Nanobody substitutions at the surface of an NTF2 domain

The target was a eukaryotic NTF2 domain-containing protein: MEEQIDLVGKAFADHYYHLFDNDRPALSSLYKPSSMLTFEGHKRQGVEDITAKLTSLPFDQCRHVINTIDSQPSFSGGIVVFISGSLQLPGEEHHLRFSQMFHLIPMLEGNFYVQNDIFRLNYG

The starting binder was a nanobody: EVQLVESGGGLVKPGGSLRLSCAASGFKISRSYNAWFRQAPGKEREFVSAIMRKGTTNYVDSVKGRFTISRDNAKNSLYLQMNSLRAEDTAVYYCAAIVVSPGKGGLTLYWGQGTLVTVSS

The predicted pose of the binder on its target:
């Protein structure tokens, strides 16, 4: 069943970056009060703090390009998703490289929420 | 209410063809991620093919060049055209969809009940 985990991971990544690139405030719906974001080493916890951080980033009109996606099952139906890619900003010819990890937890409604979110820009 | 209903399975000789259909209801298939999986007797369910929201397709190596996944948005249906069938293609084939809640970010994985494909002389 690793292959269905891969399908879910790919679908989540596509959906997440679609929201990030086109409707960043809507990302709040993916998090819960227990969720934690580490963005370039800076930690935020909870929907309000995470959303405030994400909407404050100078990434207006950015475009995420996914290069690789790796997914693994975790306890109780959870999914760890690791993504590498590039971030294209308007007016910039140089793309930023990034890595991001999500730990997705299934809800009773059948949806997933992000329990853990770690984002790093990759220099060099 | 989301439902996926497969059809088109049956008995076919090696080298033959079948077309599987998956009728979707409760969501628009054009706004979801769709896949076919299969499960042979005594084996785990395995990936066959997927079509992404933007139309990009993927196939497991063993079916590449023989199977074609497609969607018909007007009929809200997913298809799997299976050509040059082999005995090892014998399995229950399942339709899968990952459905996205509009504007909210939720993702839910749904499965159909399966349709049996038997390839034998």
């Amino acid at each position: 069943m690793e292959e269905q985990i891969d399908l879910v991971g790919k679908a989540f990544a596509d959906h997440y970056y679609h929201l990030f690139d086109n409707d960043r405030p809507a990302l709040s719906s993916l998090y819960k009060p227990s969720s934690m974001l580490t963005f370039e080493g800076h930690k935020r916890q909870g929907v309000e703090d995470i959303t405030a951080k994400l909407t404050s980033l100078p990434f207006d009109q950015c475009r995420h390009v996914i290069n690789t996606i790796d997914s693994q099952p975790s306890f109780s139906g959870g999914i760890v998703v690791f993504i590498s890619g590039s971030l294209q900003l308007p007016g910039e010819e140089h793309h930023l490289r990034f890595s991001q990890m999500f730990h997705l937890i299934p809800m009773l409604e059948g949806n997933f929420y992000v329990q853990n979110d770690i984002f790093r820009l990759n220099y060099g | 209410e989301v439902q996926l209903v497969e059809s088109g399975g049956g008995l076919v000789k090696p080298g033959g063809s079948l077309r599987l259909s998956c009728a979707a209801s409760g969501f628009k298939i054009s706004r979801s991620y769709n896949a076919w999986f299969r499960q042979a007797p005594g084996k785990e369910r395995e990936f066959v093919s997927a079509i992404m929201r933007k139309g990009t397709t993927n196939y497991v190596d063993s079916v590449k060049g023989r199977f074609t996944i497609s969607r018909d948005n007007a009929k809200n249906s997913l298809y799997l055209q299976m050509n040059s069938l082999r005995a090892e293609d014998t399995a229950v084939y399942y339709c899968a969809a990952i459905v996205v809640s509009p504007g909210k970010g939720g993702l839910t994985l749904y499965w159909g009940q399966g349709t049996l494909v038997t390839v034998s002389s």

The site comprised a target helix running through Glu3 to Leu19, the nearby Asp23 and Ser29, and a strand containing Gly110, Asn111 and Phe112. Numbering is sequential along each chain, without an antibody scheme, and CDR1 to CDR3 are the nanobody's variable loops. All structures and outcomes were computed, and none was tested by experiment.

1. Tyr33His replaced a CDR1 tyrosine that lay against target Ala11 and Asp14 and hydrogen-bonded to the latter. The variant was a better predicted binder and became the incumbent, the design to beat. Histidine kept these interactions, and binder Met52 gained contact with target Leu7, perhaps because the smaller ring allowed a closer fit.

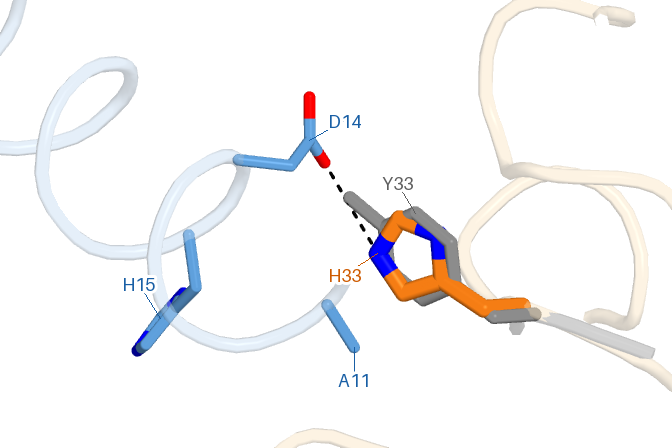
Tyr33His is shown with the old side chain gray, the new one orange, and target Ala11, Asp14 and His15 blue. Only one of the repeated predictions is pictured each time, with dashes for its possible hydrogen bonds; a bond that most other predictions lack is treated as absent in the text.

2. Met52Glu + Val100Gly + Ser101Phe + Pro102Arg altered CDR2 and CDR3. Met52 had touched target Leu7 and Lys10, Val100 had met His15, Ser101 had grazed Asn111, and Pro102 had lacked a steady partner. The modelled interaction got stronger, and all four were carried forward. Glu52 and Arg102 formed salt bridges with target Lys10 and Asp23, respectively, while Gly100 and Phe101 only brushed His15. Charge pairing probably helped, although no substitution was isolated.

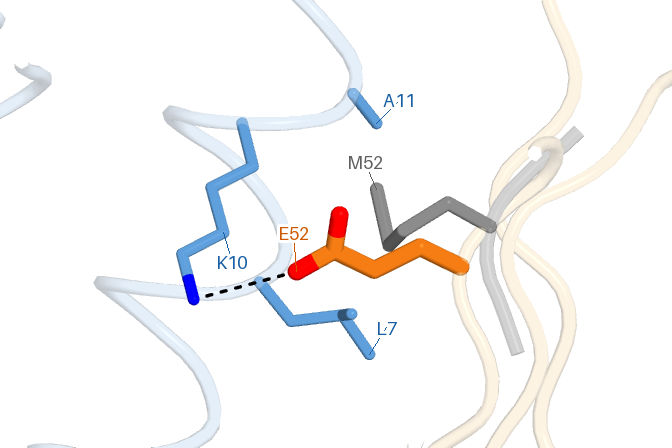
Met52Glu is shown beside target Leu7, Lys10 and Ala11.

3. Ala50Ile + Gly100Ser + Phe101Ile + Leu107Gln changed three residues in light contact with target Leu7 or His15, plus Leu107, which nestled against target Ala11, Phe12 and His15 and shared a backbone hydrogen bond with Phe112. The set was predicted to impair binding severely and was discarded. No reliable pose emerged. Placing a polar amide on a largely nonpolar patch was one possible cause.

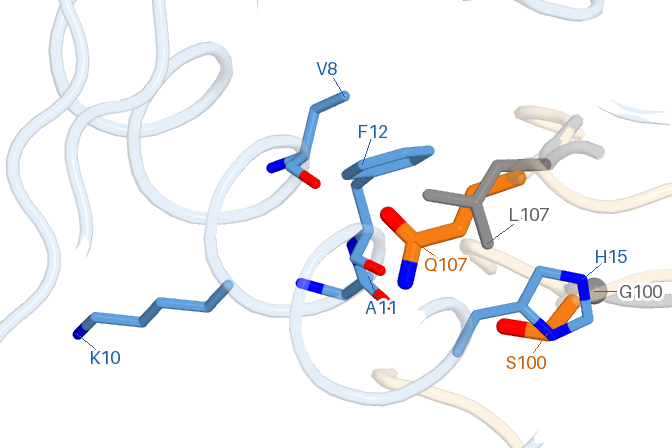
Leu107Gln and Gly100Ser are laid onto the earlier pose, near target Ala11, Phe12 and His15.

4. Ile98Trp enlarged a CDR3 residue resting on target Leu7, Val8 and Ala11. The variant was a far poorer predicted binder, so isoleucine stayed. Tryptophan touched the same residues, leaving the loss unexplained by contacts, though its rigid bulk may have fitted the helix badly.

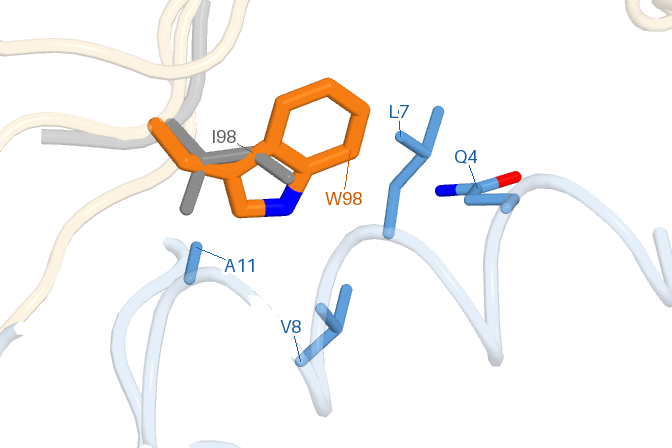
Ile98Trp is shown against target Gln4, Leu7, Val8 and Ala11.

5. Arg102His replaced the arginine paired with target Asp23. Predicted binding was essentially unchanged, and the incumbent stood. Histidine gave up the salt bridge and leaned on target Leu19, suggesting that the bridge was dispensable or that the new packing compensated.

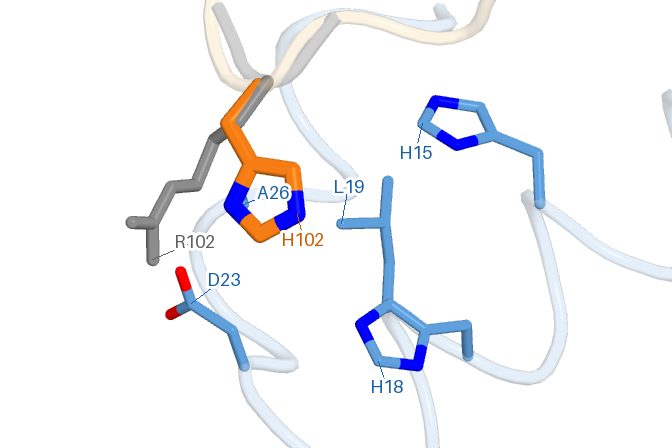
Arg102His is shown near target Leu19 and Asp23.

6. His33Trp + Ile98Arg changed the ring on target Ala11 and Asp14 and the isoleucine on Leu7, Val8 and Ala11. The variant was expected to be a much weaker binder and was dropped. It could not be placed with confidence. Burying a charge against hydrophobic residues was plausibly costly, but the larger ring may also have contributed.

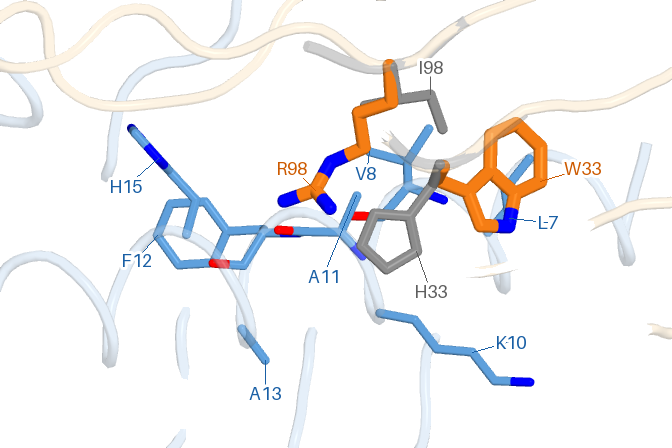
Ile98Arg and His33Trp are overlaid on the earlier pose, with target Leu7, Val8, Lys10 and Ala11.

7. Gly100Gln added a side chain where glycine had skimmed target His15. The modelled interaction got much weaker, and glycine remained. Glutamine pressed against His15, but binder Arg53 and Arg102 lost their packing on target Asp14 and Asp23, respectively. The added bulk may have nudged both loops out of place.

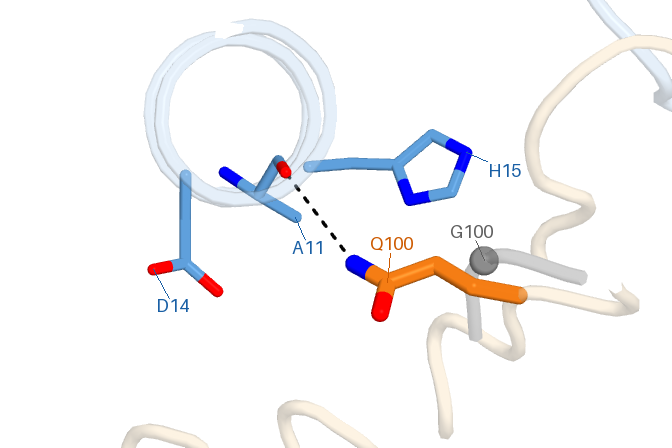
Gly100Gln is shown beside target Ala11, Asp14 and His15.

8. His33Phe + Arg53Thr + Ile98Val + Gly105Pro spanned all three loops. His33 had contacted target Ala11 and Asp14, Arg53 had formed a salt bridge with Asp14, Ile98 had covered Leu7, Val8 and Ala11, and Gly105 had grazed Ser29 and Leu30. This far poorer predicted binder was set aside. Phe33 additionally reached target Leu7 and Lys10, and Pro105 met Met107 and Asn111, but Val98 lost Val8 and Thr53 held Asp14 only by hydrogen bonds. Binder Glu52 also lost its salt bridge, so reduced charge pairing may have contributed.

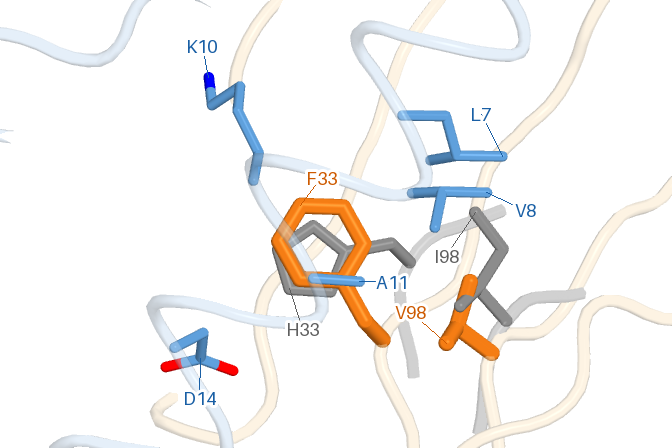
His33Phe and Ile98Val are shown along target Leu7, Val8, Lys10, Ala11 and Asp14.

9. Arg53Asn + Arg102Gln + Gly105Met + Leu107Phe replaced the partners of target Asp14 and Asp23, the glycine near Ser29, and the leucine on Ala11, Phe12 and His15. Together they were predicted to impair binding greatly, and none was kept. Phe107 extended its packing to target Val8 and Phe112, and Met105 brushed Asn111, but both salt bridges disappeared. Broader packing apparently did not ensure a better fit.

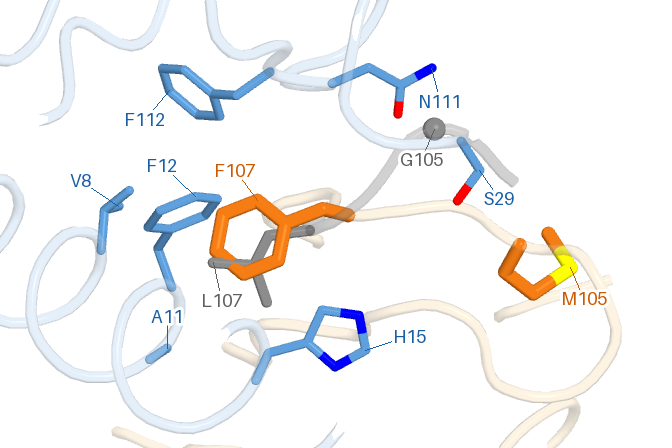
Leu107Phe and Gly105Met are shown with target Val8, Phe12, Asn111 and Phe112.

10. Leu107His put a polar ring in place of the leucine on target Ala11, Phe12 and His15. The variant was expected to be a weaker binder and was not retained. The pose shifted: His107 moved to target Glu109 and Gly110, binder Phe101 settled on Val8, Ala11 and Phe12, and binder Arg102 left Asp23. The patch seemed to prefer a hydrophobic occupant.

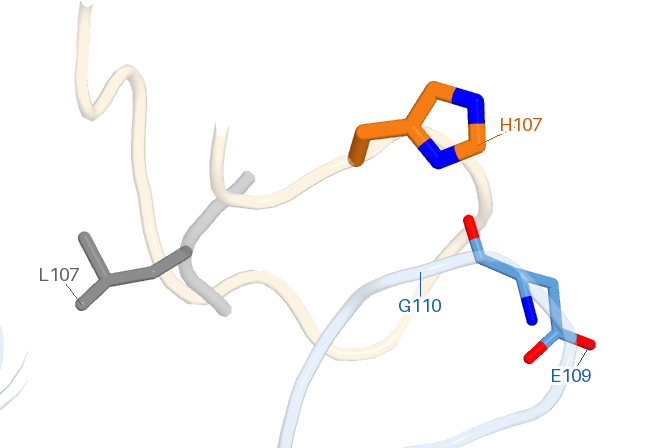
Leu107His is shown by target Glu109 and Gly110, with the old binder laid onto the new pose.

11. Gly105Thr changed the glycine lying lightly against target Ser29 and Leu30. The modelled interaction became far weaker, leaving the incumbent in place. Threonine contacted target Met107, but binder Arg53, Arg102 and Leu107 lost packing on target Asp14, Asp23 and Ala11, respectively. Branching close to the backbone may have distorted the loop.

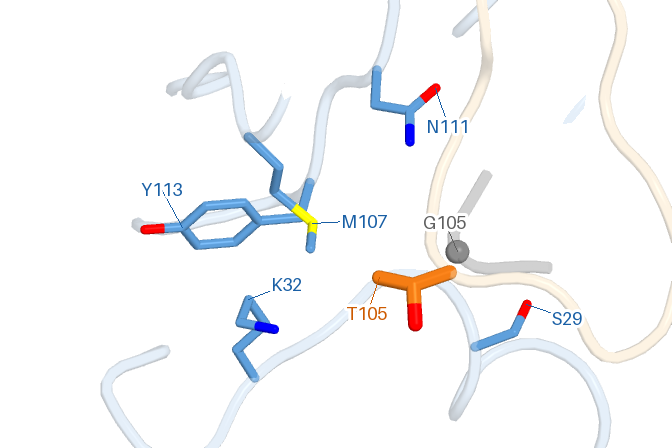
Gly105Thr is shown near target Ser29, Met107 and Asn111.

12. His33Phe + Gly103Asp altered the histidine on target Ala11 and Asp14 and a CDR3 glycine with no lasting contact. The pair was predicted to improve binding and entered the incumbent. Phe33 added contact with target Lys10, whereas Asp103 found no steady partner. Better ring packing was a plausible explanation, but an effect of aspartate on the loop could not be excluded.

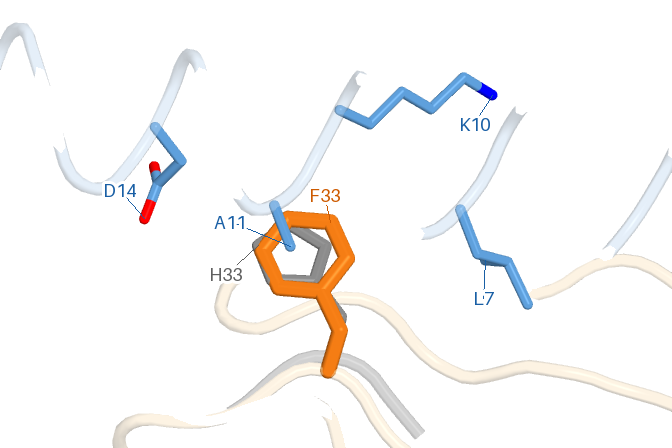
His33Phe is shown against target Leu7, Lys10, Ala11 and Asp14.

13. Gly105Arg introduced a long, charged side chain where glycine had just reached target Ser29. The variant was expected to be a much stronger binder and became the incumbent. Hydrogen bonds involving backbone atoms now linked binder Arg105 to target Asn111, Phe101 to His15, and Asp103 to Ser29. No new salt bridge appeared, so arginine, which lacks threonine's early branch, may have helped by seating the whole loop better.

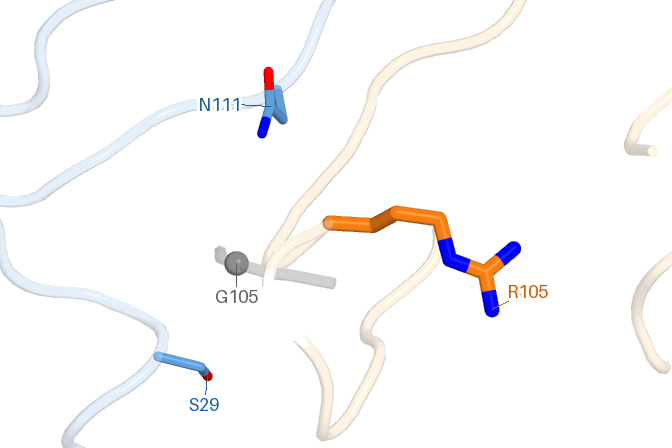
Gly105Arg is shown with target Ser29 and Asn111.

14. Phe33Trp + Ile98Tyr + Arg102Gln + Leu107Met replaced three hydrophobic residues lining the target helix from Leu7 to His15, and the arginine on Leu19 and Asp23. The result was a far poorer predicted binder and was rejected. Without a dependable pose the cause remained uncertain, although a large ring at binder position 98 had already fared badly alone.

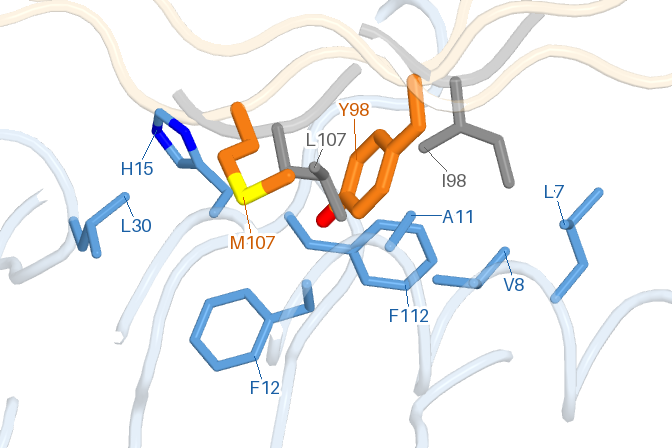
Leu107Met and Ile98Tyr are superimposed on the earlier pose, near target Leu7, Val8, Ala11 and Phe12.

15. Leu107Tyr exchanged the leucine on target Ala11, Phe12 and His15 for a phenolic ring. It was predicted to impair binding sharply, so leucine stayed. No convincing pose was found. Tyrosine was probably too large or too polar for this patch.

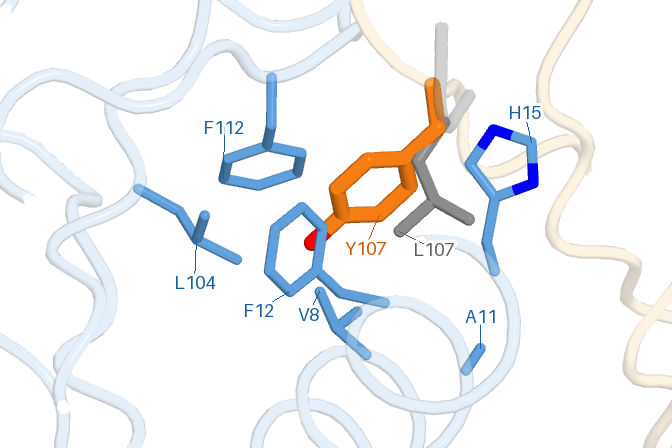
Leu107Tyr is laid onto the earlier pose, among target Ala11, Phe12, His15 and Phe112.

16. Phe33Tyr added a hydroxyl to the ring covering target Leu7, Lys10, Ala11 and Asp14. The modelled interaction stayed about the same, and phenylalanine was kept. Tyrosine preserved the packing and added a hydrogen bond to Asp14, which may only have repaid the cost of displacing water. Since tyrosine had earlier lost to histidine, the preference here may have depended on the surrounding residues.

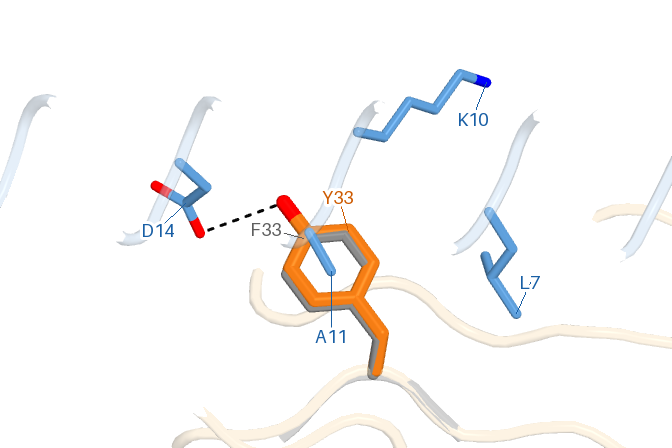
Phe33Tyr is shown beside target Leu7, Lys10, Ala11 and Asp14.

The best design carried Tyr33Phe + Met52Glu + Val100Gly + Ser101Phe + Pro102Arg + Gly103Asp + Gly105Arg. It was a far better predicted binder than the starting nanobody, with a confidently modelled interface. Its sequence was: EVQLVESGGGLVKPGGSLRLSCAASGFKISRSFNAWFRQAPGKEREFVSAIERKGTTNYVDSVKGRFTISRDNAKNSLYLQMNSLRAEDTAVYYCAAIVGFRDKRGLTLYWGQGTLVTVSS

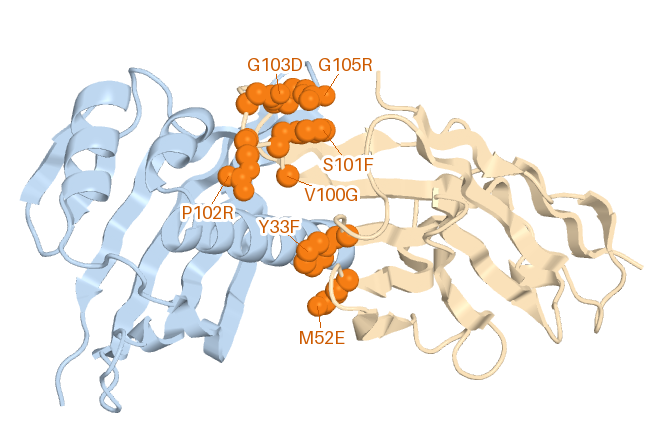
The final complex is shown with the target pale blue, the binder pale orange, and side chains that differ from the start as orange spheres.

The predictions favored a binder that met the target helix with closely fitted hydrophobic side chains: Ile98 on target Leu7, Val8 and Ala11, Leu107 on Ala11, Phe12 and His15, and phenylalanine or tyrosine at position 33. Complementary charges bordered this core, with binder Glu52 facing target Lys10, Arg53 facing Asp14, and Arg102 facing Asp23, although histidine served about as well at 102. In CDR3, glycine was preferred to glutamine at 100, and arginine was strongly favored at 105, while the backbones of binder Leu107 and Leu109 bonded to the target strand. The predictions argued against tryptophan at binder position 98, polar rings at 107, threonine at 105, and combinations that stripped away several salt bridges.